The target is a STAS/SEC14 domain-containing protein from Adhaeribacter.

Target sequence: MSYKLNLTLVYSSEFIKIEADREQDYLLATWLQQPTSATFREQLQWVTDYALANHINKALFDIRERAYLEVVDQNWLMREIMPLFKENNLRFAYLISKTTLAAMDIFRIQAAVEANMPGKNQMELNTFLNKDEAINWLMQTR

Starting minibinder sequence: MKKDYTDQELLRMHLDELWEIYEEYREAHPDEPDPDAAFEDPDFLRRVYRAKGEFLERYADELEQ

The two are predicted to dock like this:
Amino acid sequence: MSYKLNLTLVYSSEFIKIEADREQDYLLATWLQQPTSATFREQLQWVTDYALANHINKALFDIRERAYLEVVDQNWLMREIMPLFKENNLRFAYLISKTTLAAMDIFRIQAAVEANMPGKNQMELNTFLNKDEAINWLMQTR
Amino acid sequence: MKKDYTDQELLRMHLDELWEIYEEYREAHPDEPDPDAAFEDPDFLRRVYRAKGEFLERYADELEQ
């Protein structure tokens, strides 16, 4: 059973589509193909700025078509992006394919979230192979 | 051929194996406060990649599309 969402397209490029349900404070970022490092950082910065400006607290990142991140981009994500959400109590989910089970970046990011955010007002992260399960988890009452 | 595990169960089993390796690393390095330091350690990375390869080989039939 899917949660009903009213998504509005708020940004698109050849690399990413970003949709939001502003009444639910929910964002869906869908990667459409593998980006370069420069494109990845630029597009993720845009998503981050939008989410912060609009008080998004539930996000689904569909990365099934973004197969990997370079180590330098993983480092950038960990140093520059993740800390911006520590005070916003963000719950976010990765939607991956079976191919991305081998991706090191998913495990690394999950380890950092779980190790660095004990206590209240902390970021939550989970990973899913099924979109409806991801949405159901994101919409659960805390 | 019938699957013994759903895709989501396989994902959880995989992540649990990697978490055990990570927790062992953290317990072995109590003076290292950075949770990300493991991912710069070649011995840790080798162990993680070996576990991932063994998992993918063990469940190859169930992971086929």
């Amino acid at each position: 059973m899917s949660y009903k969402l009213n998504l509005t397209l708020v940004y698109s490029s050849e690399f990413i589509k970003i949709e939001a349900d502003r009444e639910q404070d929910y964002l869906l970022a869908t990667w459409l193909q593998q980006p370069t490092s420069a494109t990845f950082r630029e597009q993720l910065q845009w998503v981050t700025d939008y989410a912060l400006a609009n008080h998004i607290n539930k996000a689904l990142f569909d990365i099934r078509e973004r197969a990997y991140l370079e180590v330098v981009d993983q480092n950038w994500l960990m140093r520059e992006i993740m800390p911006l959400f520590k005070e916003n109590n963000l719950r976010f989910a990765y939607l991956i394919s079976k191919t991305t089970l081998a991706a090191m970046d998913i495990f690394r990011i999950q380890a950092a979230v779980e190790a660095n955010m004990p206590g209240k007002n902390q970021m939550e992260l989970n990973t899913f192979l099924n979109k409806d399960e991801a949405i159901n988890w994101l919409m659960q009452t805390r | 051929m019938k699957k013994d595990y759903t895709d989501q169960e396989l994902l959880r089993m995989h992540l649990d194996e990697l978490w055990e390796i990570y927790e062992e690393y953290r317990e072995a390095h109590p003076d290292e406060p950075d949770p990300d330091a493991a991912f710069e350690d070649p011995d840790f990375l080798r162990r993680v990649y070996r576990a991932k390869g063994e998992f993918l080989e063990r469940y190859a039939d169930e992971l086929e599309q």

Every structure and every effect on binding described here comes from computation, not from measurement.

## Positions 39 and 56

What happens if we change the binder's Phe39 to Asn and Leu56 to Met? Predicted binding is far weaker, so the starting design remains the parent sequence. Phe39, in helix 2, lies against the target's Met104, Phe107, Arg108 and Ala111, while Leu56, in helix 3, has no consistent partner. The mutant cannot be placed reliably on the target. Losing the ring is the likelier cause, though the substitutions are not tested separately.

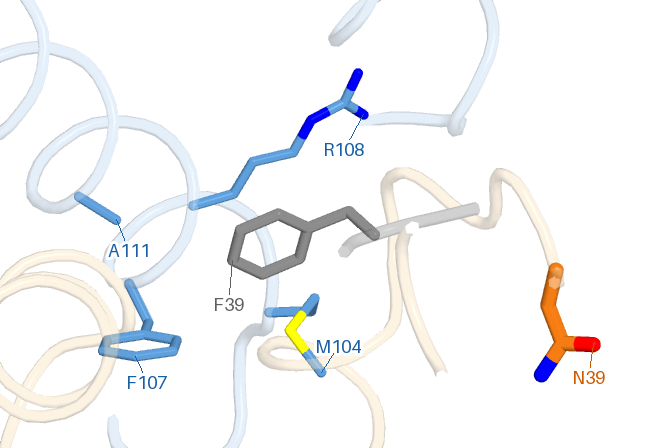
Phe39 to Asn, overlaid on the parent's pose near target Met104, Phe107, Arg108 and Ala111, with the old side chain gray, the new one orange and target residues blue. Only one of the repeated predictions is pictured each time, with dashes for its possible hydrogen bonds; the text counts only contacts that most of the models share.

## Positions 19 and 56

How about Trp19 to Phe with Leu56 to Lys? This mutant outperforms the parent sequence in silico and replaces it. In helix 1, Phe19 keeps tryptophan's contacts with target Phe107, Ala111 and Glu114 and adds Gln110, while Lys56 just grazes target Thr99. The binder's His14 now meets target Leu101 and Ala102, and its Phe44 meets target Phe107. A smaller ring may let the surfaces settle closer, but either substitution could be responsible.

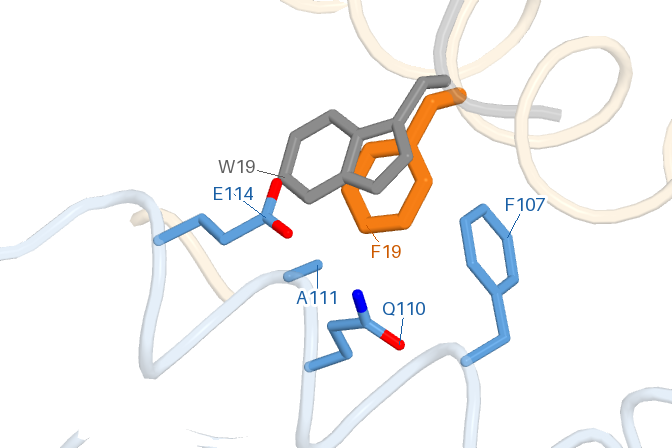
Trp19 to Phe, with target Phe107, Gln110, Ala111 and Glu114.

## Positions 10 and 62

What would you expect from Leu10 to Met and Glu62 to Asn? Predicted binding is weaker, and neither is kept. Leu10, in helix 1, brushes target Leu101, and Glu62, in helix 3, hydrogen-bonds through its backbone to target Lys98. Neither replacement holds a contact, and binder His14 leaves Leu101, suggesting a looser grip on this target loop.

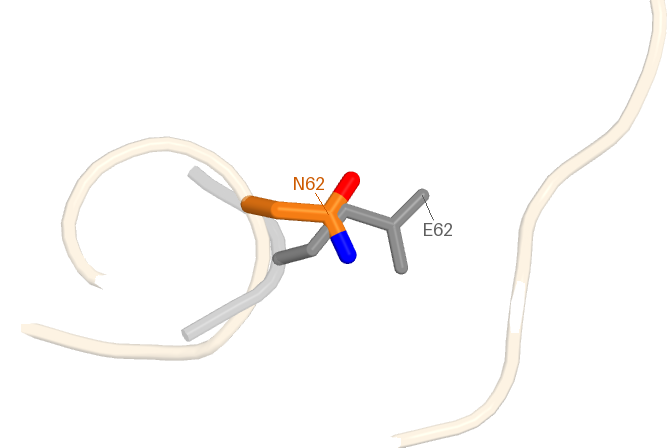
Glu62 to Asn, with no target residue near enough to draw.

## Positions 48 and 52

How does helix 3 respond to Val48 to Ala and Lys52 to Asp? The mutant underperforms badly in silico and is dropped. Val48 rests on target Met104 and Phe107, and Lys52 hydrogen-bonds to the backbone of target Ala102. No dependable complex emerges for the mutant. Alanine covers less nonpolar surface and aspartate cannot donate lysine's hydrogen bond, so both may contribute.

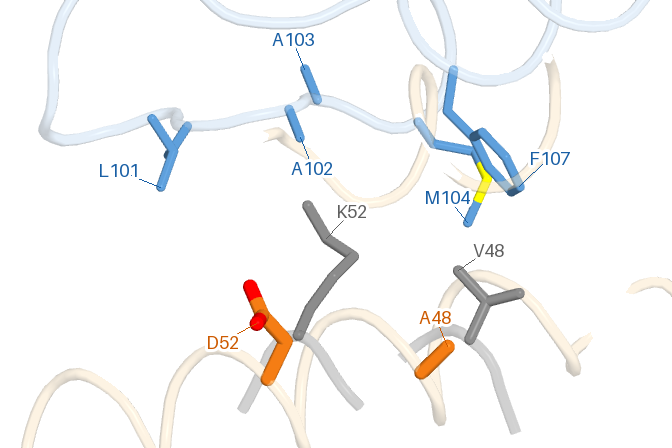
Val48 to Ala and Lys52 to Asp, overlaid on the parent's pose near target Leu101 through Met104 and Phe107.

## Positions 15 and 52

And if we take Leu15 to Phe and Lys52 to Gln? Predicted binding is stronger, and both enter the parent sequence. Leu15, in helix 1, only skims target Ala102 and Gln110, whereas Phe15 sits against Ile106, Gln110 and Thr127. Gln52 preserves the hydrogen bond to the target's Ala102 backbone, so that bond needs no positive charge. The larger ring plausibly fills spare room, although its share of the gain is not isolated.

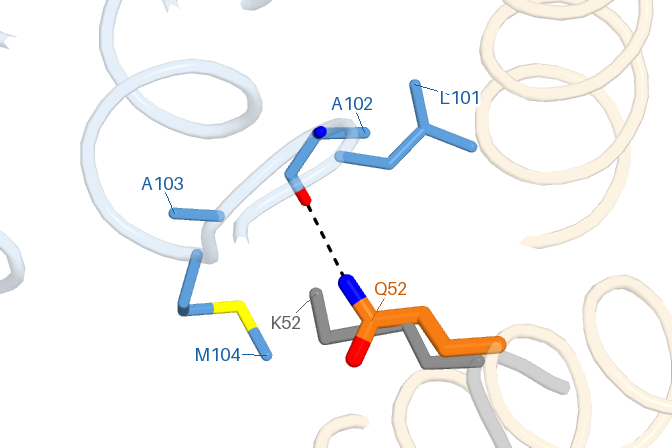
Lys52 to Gln, with target Leu101, Ala102, Ala103 and Met104.

## Positions 14 and 36

Where do His14 to Phe and Asp36 to Leu take us? The mutant outperforms in silico and becomes the parent sequence. Phe14, in helix 1, lies on target Leu101 as histidine does. In helix 2, Leu36 trades aspartate's salt bridge with target Arg108 for packing against Arg108 and Ala112. Binder Gln52 also exchanges its hydrogen bond to the target backbone at Ala102 for one at Thr100. Both new side chains are more hydrophobic, which may suit a surface of leucine, alanine and arginine's hydrocarbon stem.

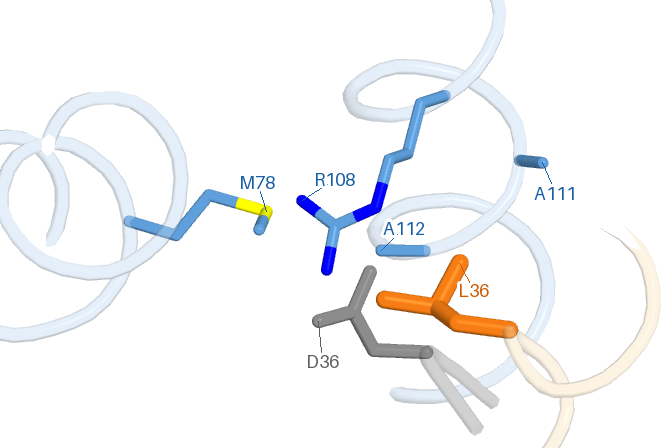
Asp36 to Leu, with target Met78, Arg108, Ala111 and Ala112.

## Position 39

What does Phe39 to Trp do by itself? Predicted binding is about the same, and phenylalanine stays. Tryptophan retains target Phe107, Arg108 and Ala111 but gives up Met104. Elsewhere, binder Leu45 loses Met104 and Lys56 loses a hydrogen bond to target Thr99, while Leu63 gains target Leu101. This site seems to accept either aromatic side chain, with no reward for extra bulk.

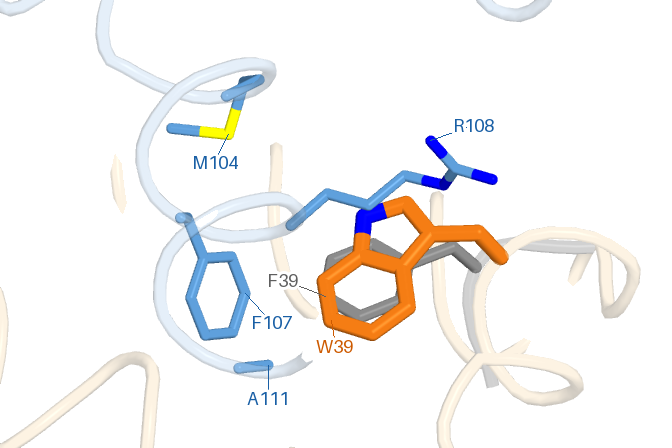
Phe39 to Trp, with target Met104, Phe107, Arg108 and Ala111.

## Position 19

How does Phe19 to His compare? It underperforms in silico, leaving the parent sequence unchanged. Phenylalanine spans target Phe107, Gln110, Ala111 and Glu114, but histidine holds only Phe107. Among other shifts, the binder's nearby Tyr22 loses target Ala111. The smaller, more polar ring probably covers this face of the target helix less well.

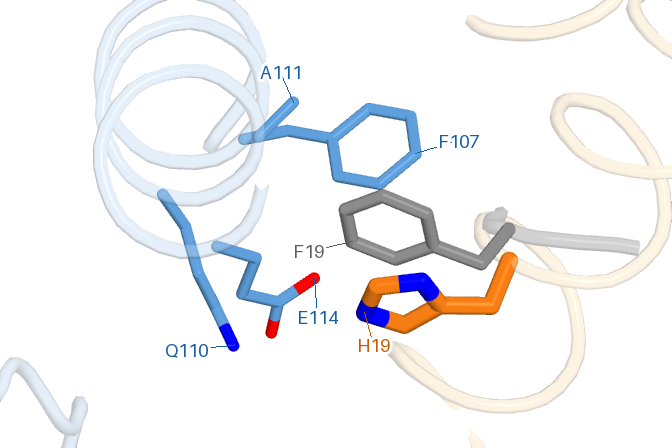
Phe19 to His, with target Phe107, Gln110, Ala111 and Glu114.

## Positions 7 and 15

What follows from Asp7 to Val and Phe15 to Leu, both in helix 1? Predicted binding is much weaker, and the pair is discarded. Asp7 forms a salt bridge with target Lys98 and touches Leu129 and Asn130, while Phe15 covers target Ala103, Ile106 and Thr127. The mutant has no trustworthy bound arrangement. Valine removes the charge and leucine the ring, and either loss could matter.

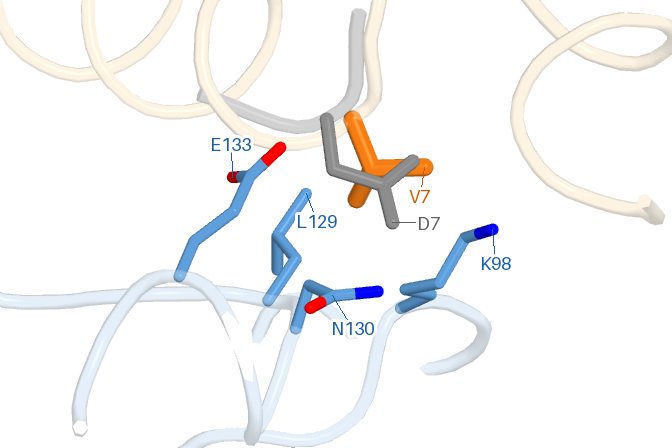
Asp7 to Val, overlaid on the parent's pose near target Lys98, Leu129, Asn130 and Glu133.

## Positions 19 and 35

What if we combine Phe19 to Ile with Pro35 to Tyr? The mutant underperforms by a wide margin in silico and is set aside. Like histidine, Ile19 keeps only target Phe107. Tyr35, in a binder loop, adds target Ala112 to proline's contact with Ala115. Binder Leu36 moves from target Arg108 to Met78 and Arg79, and binder Asp34 gains a salt bridge with Arg79. These additions apparently cannot make up for the packing lost along the target helix.

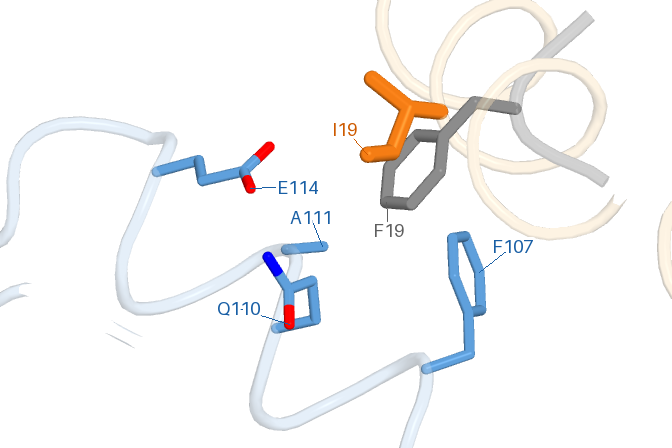
Phe19 to Ile, with target Phe107, Gln110, Ala111 and Glu114.

## Positions 19 and 52

Which way do Phe19 to Gln and Gln52 to Tyr move things? Toward far weaker predicted binding, so the parent sequence stands. Glutamine removes the ring lying across target Phe107 and Ala111, and tyrosine replaces an amide that hydrogen-bonds to the backbone of target Thr100 and Leu101. The mutant's placement is too uncertain to show which matters more.

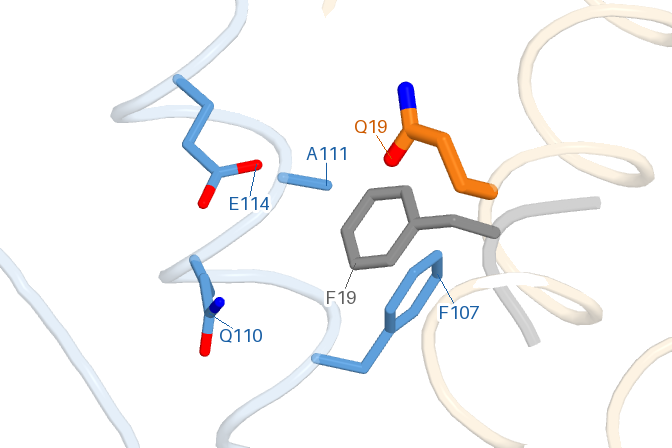
Phe19 to Gln, with target Phe107, Gln110, Ala111 and Glu114.

## Positions 35 and 44

What is your guess for Pro35 to Ser and Phe44 to Lys? In silico the mutant greatly underperforms, and neither substitution survives. Pro35 leans on target Ala115, and Phe44, in helix 3, on target Phe107. No convincing complex is found for the mutant. A charge beside that hydrophobic ring is probably costly, and serine may also loosen the binder's loop.

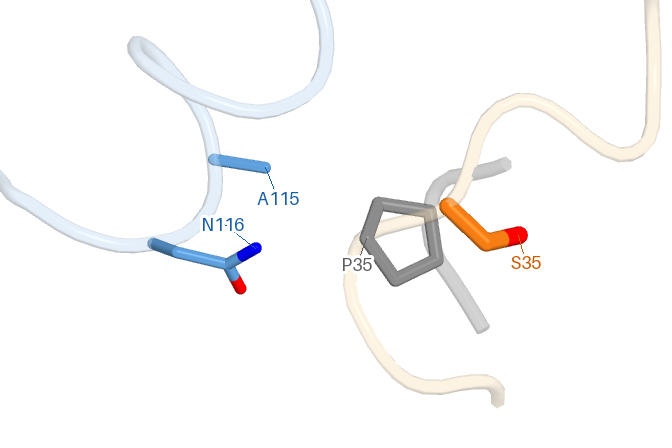
Pro35 to Ser, overlaid on the parent's pose near target Ala115 and Asn116.

## Position 15

What about Phe15 to Gly alone? Predicted binding is far weaker, so Phe15 stays. Glycine has no side chain to offer target Ala103, Ile106 and Thr127, and the mutant finds no reliable seat. Glycine also tends to destabilize helices, so the cost may reflect both lost packing and a less stable helix 1.

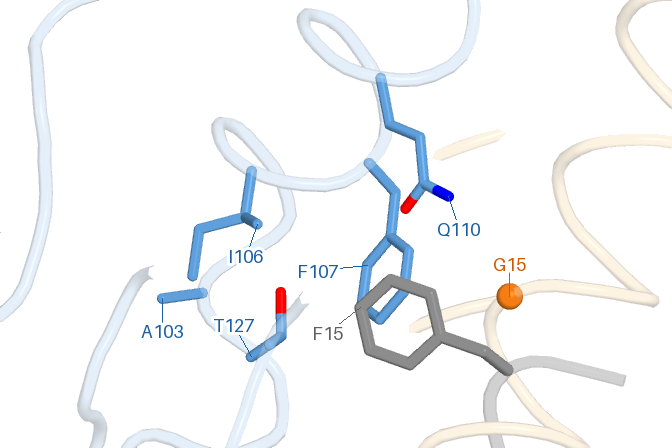
Phe15 to Gly, with target Ala103, Ile106, Phe107, Gln110 and Thr127.

## Positions 44 and 63

How do Phe44 to Thr and Leu63 to Arg fare in helix 3? They underperform severely in silico and are not carried forward. Thr44 loses the contact with target Phe107. Leu63 lightly touches target Lys98, Leu101 and Leu129, whereas Arg63 brings a positive charge near Lys98, and binder Asp7 loses its salt bridge to that lysine. Lost aromatic packing and charge repulsion are both plausible causes.

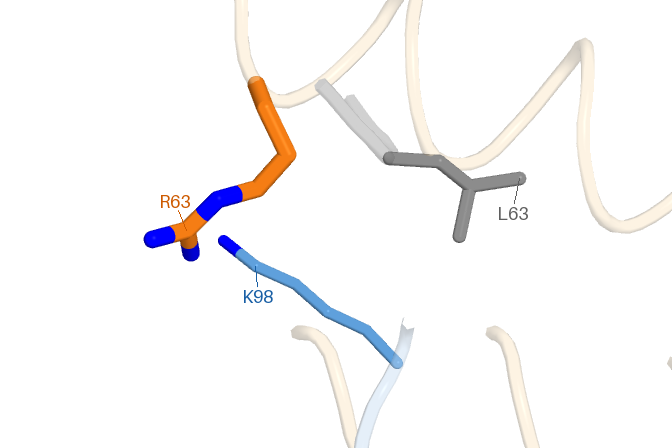
Leu63 to Arg near target Lys98, with the parent binder overlaid on the mutant's pose.

## Position 45

What comes of Leu45 to Val, also in helix 3? Predicted binding is stronger, and valine joins the parent sequence. Leucine presses against target Met104, which valine hardly reaches. Meanwhile, binder Phe14 gains target Ala103 and binder Phe15 gains target Gln110. The local contact does not explain the improvement, but perhaps the shorter side chain lets helix 1 fit more closely.

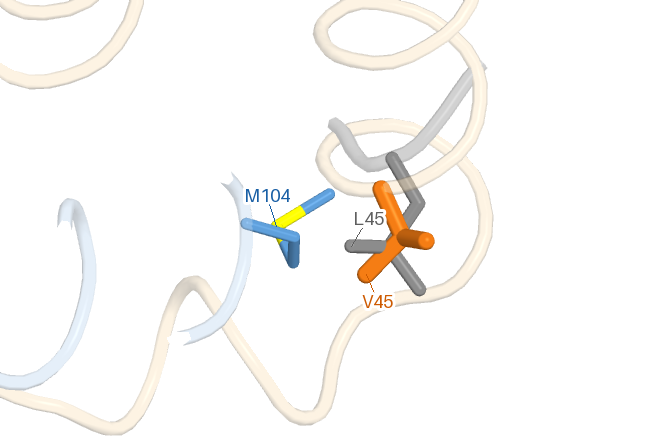
Leu45 to Val, with target Met104.

## Position 63

What is the effect of Leu63 to Ile? The mutant underperforms in silico, so leucine is retained. Leu63 now rests on target Leu101, but isoleucine meets Lys98 instead. Despite some new contacts elsewhere, binder Lys56 loses its hydrogen bond to target Thr99 and binder Leu36 leaves target Arg108. Since the two side chains are the same size, branching seems to matter here.

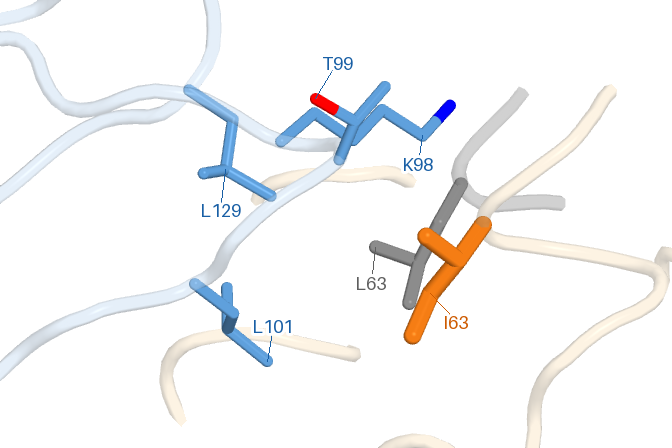
Leu63 to Ile, with target Lys98, Thr99, Leu101 and Leu129.

## Positions 14 and 52

What do Phe14 to Lys and Gln52 to Met do together? They make predicted binding much weaker, and the parent sequence holds. Phe14 covers target Leu101 and Ala103, while Gln52 now only brushes the target loop from Thr100 to Ala103. The mutant's binding geometry is unresolved. Lysine probably suits that nonpolar patch poorly, though methionine's lack of an amide may contribute.

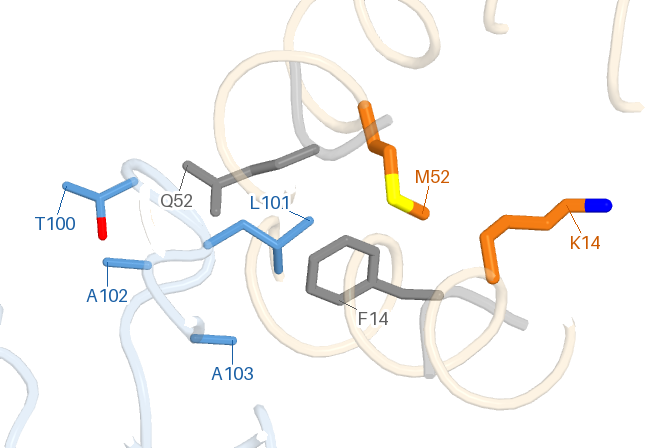
Phe14 to Lys and Gln52 to Met, overlaid on the parent's pose near target Thr100 through Ala103.

## Positions 15 and 63

How would you rate Phe15 to Thr with Leu63 to Tyr? Predicted binding is weaker, and neither is adopted. Phe15 reaches target Ala103, Ile106, Gln110 and Thr127, but threonine merely grazes Gln110. Tyr63 keeps target Leu101 and adds Lys98. The missing ring is the likelier cause, in line with the glycine mutant.

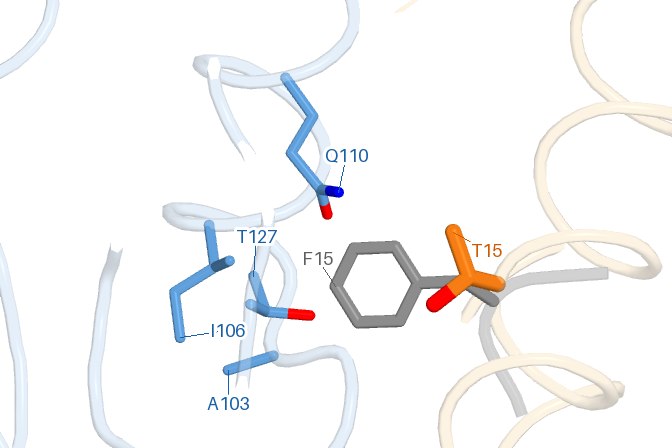
Phe15 to Thr, with target Ala103, Ile106, Gln110 and Thr127.

## What the target wants

The best design carries His14 to Phe, Leu15 to Phe, Trp19 to Phe, Asp36 to Leu, Leu45 to Val, Lys52 to Gln and Leu56 to Lys. Its predicted binding is far stronger than the starting design's, and its interface is modelled with confidence.

Final sequence: MKKDYTDQELLRMFFDELFEIYEEYREAHPDEPDPLAAFEDPDFVRRVYRAQGEFKERYADELEQ

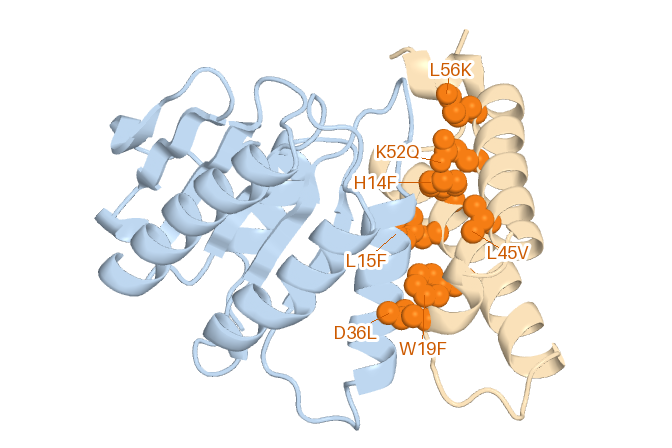
The final complex, with the target pale blue, the binder pale orange and side chains that differ from the start as orange spheres.

The predictions favor hydrophobic, largely aromatic cover for the target helix around Met104, Phe107 and Ala111, supplied by the binder's Leu18, Phe19, Tyr22, Leu36, Phe39, Phe44, Val48 and Tyr49. Phenylalanine fares best among the residues tried at binder position 19, position 39 also accepts tryptophan, and position 45 prefers valine to leucine. Alongside these, binder Phe14 and Phe15 extend the cover to target Leu101, Ala103, Ile106 and Thr127.

Along the target's loops, the favored binder has an acidic Asp7 for target Lys98, a hydrogen-bond donor in Lys56 for the backbone of target Thr99 and Thr100, and leucines at positions 11 and 63 for target Phe128 and Leu101, respectively.

The predictions argue against small or polar replacements for the binder's rings at 15 and 19. On the less direct evidence of paired substitutions, they also discourage polar residues at 14, 39 and 44, and a positive charge at 63 beside target Lys98.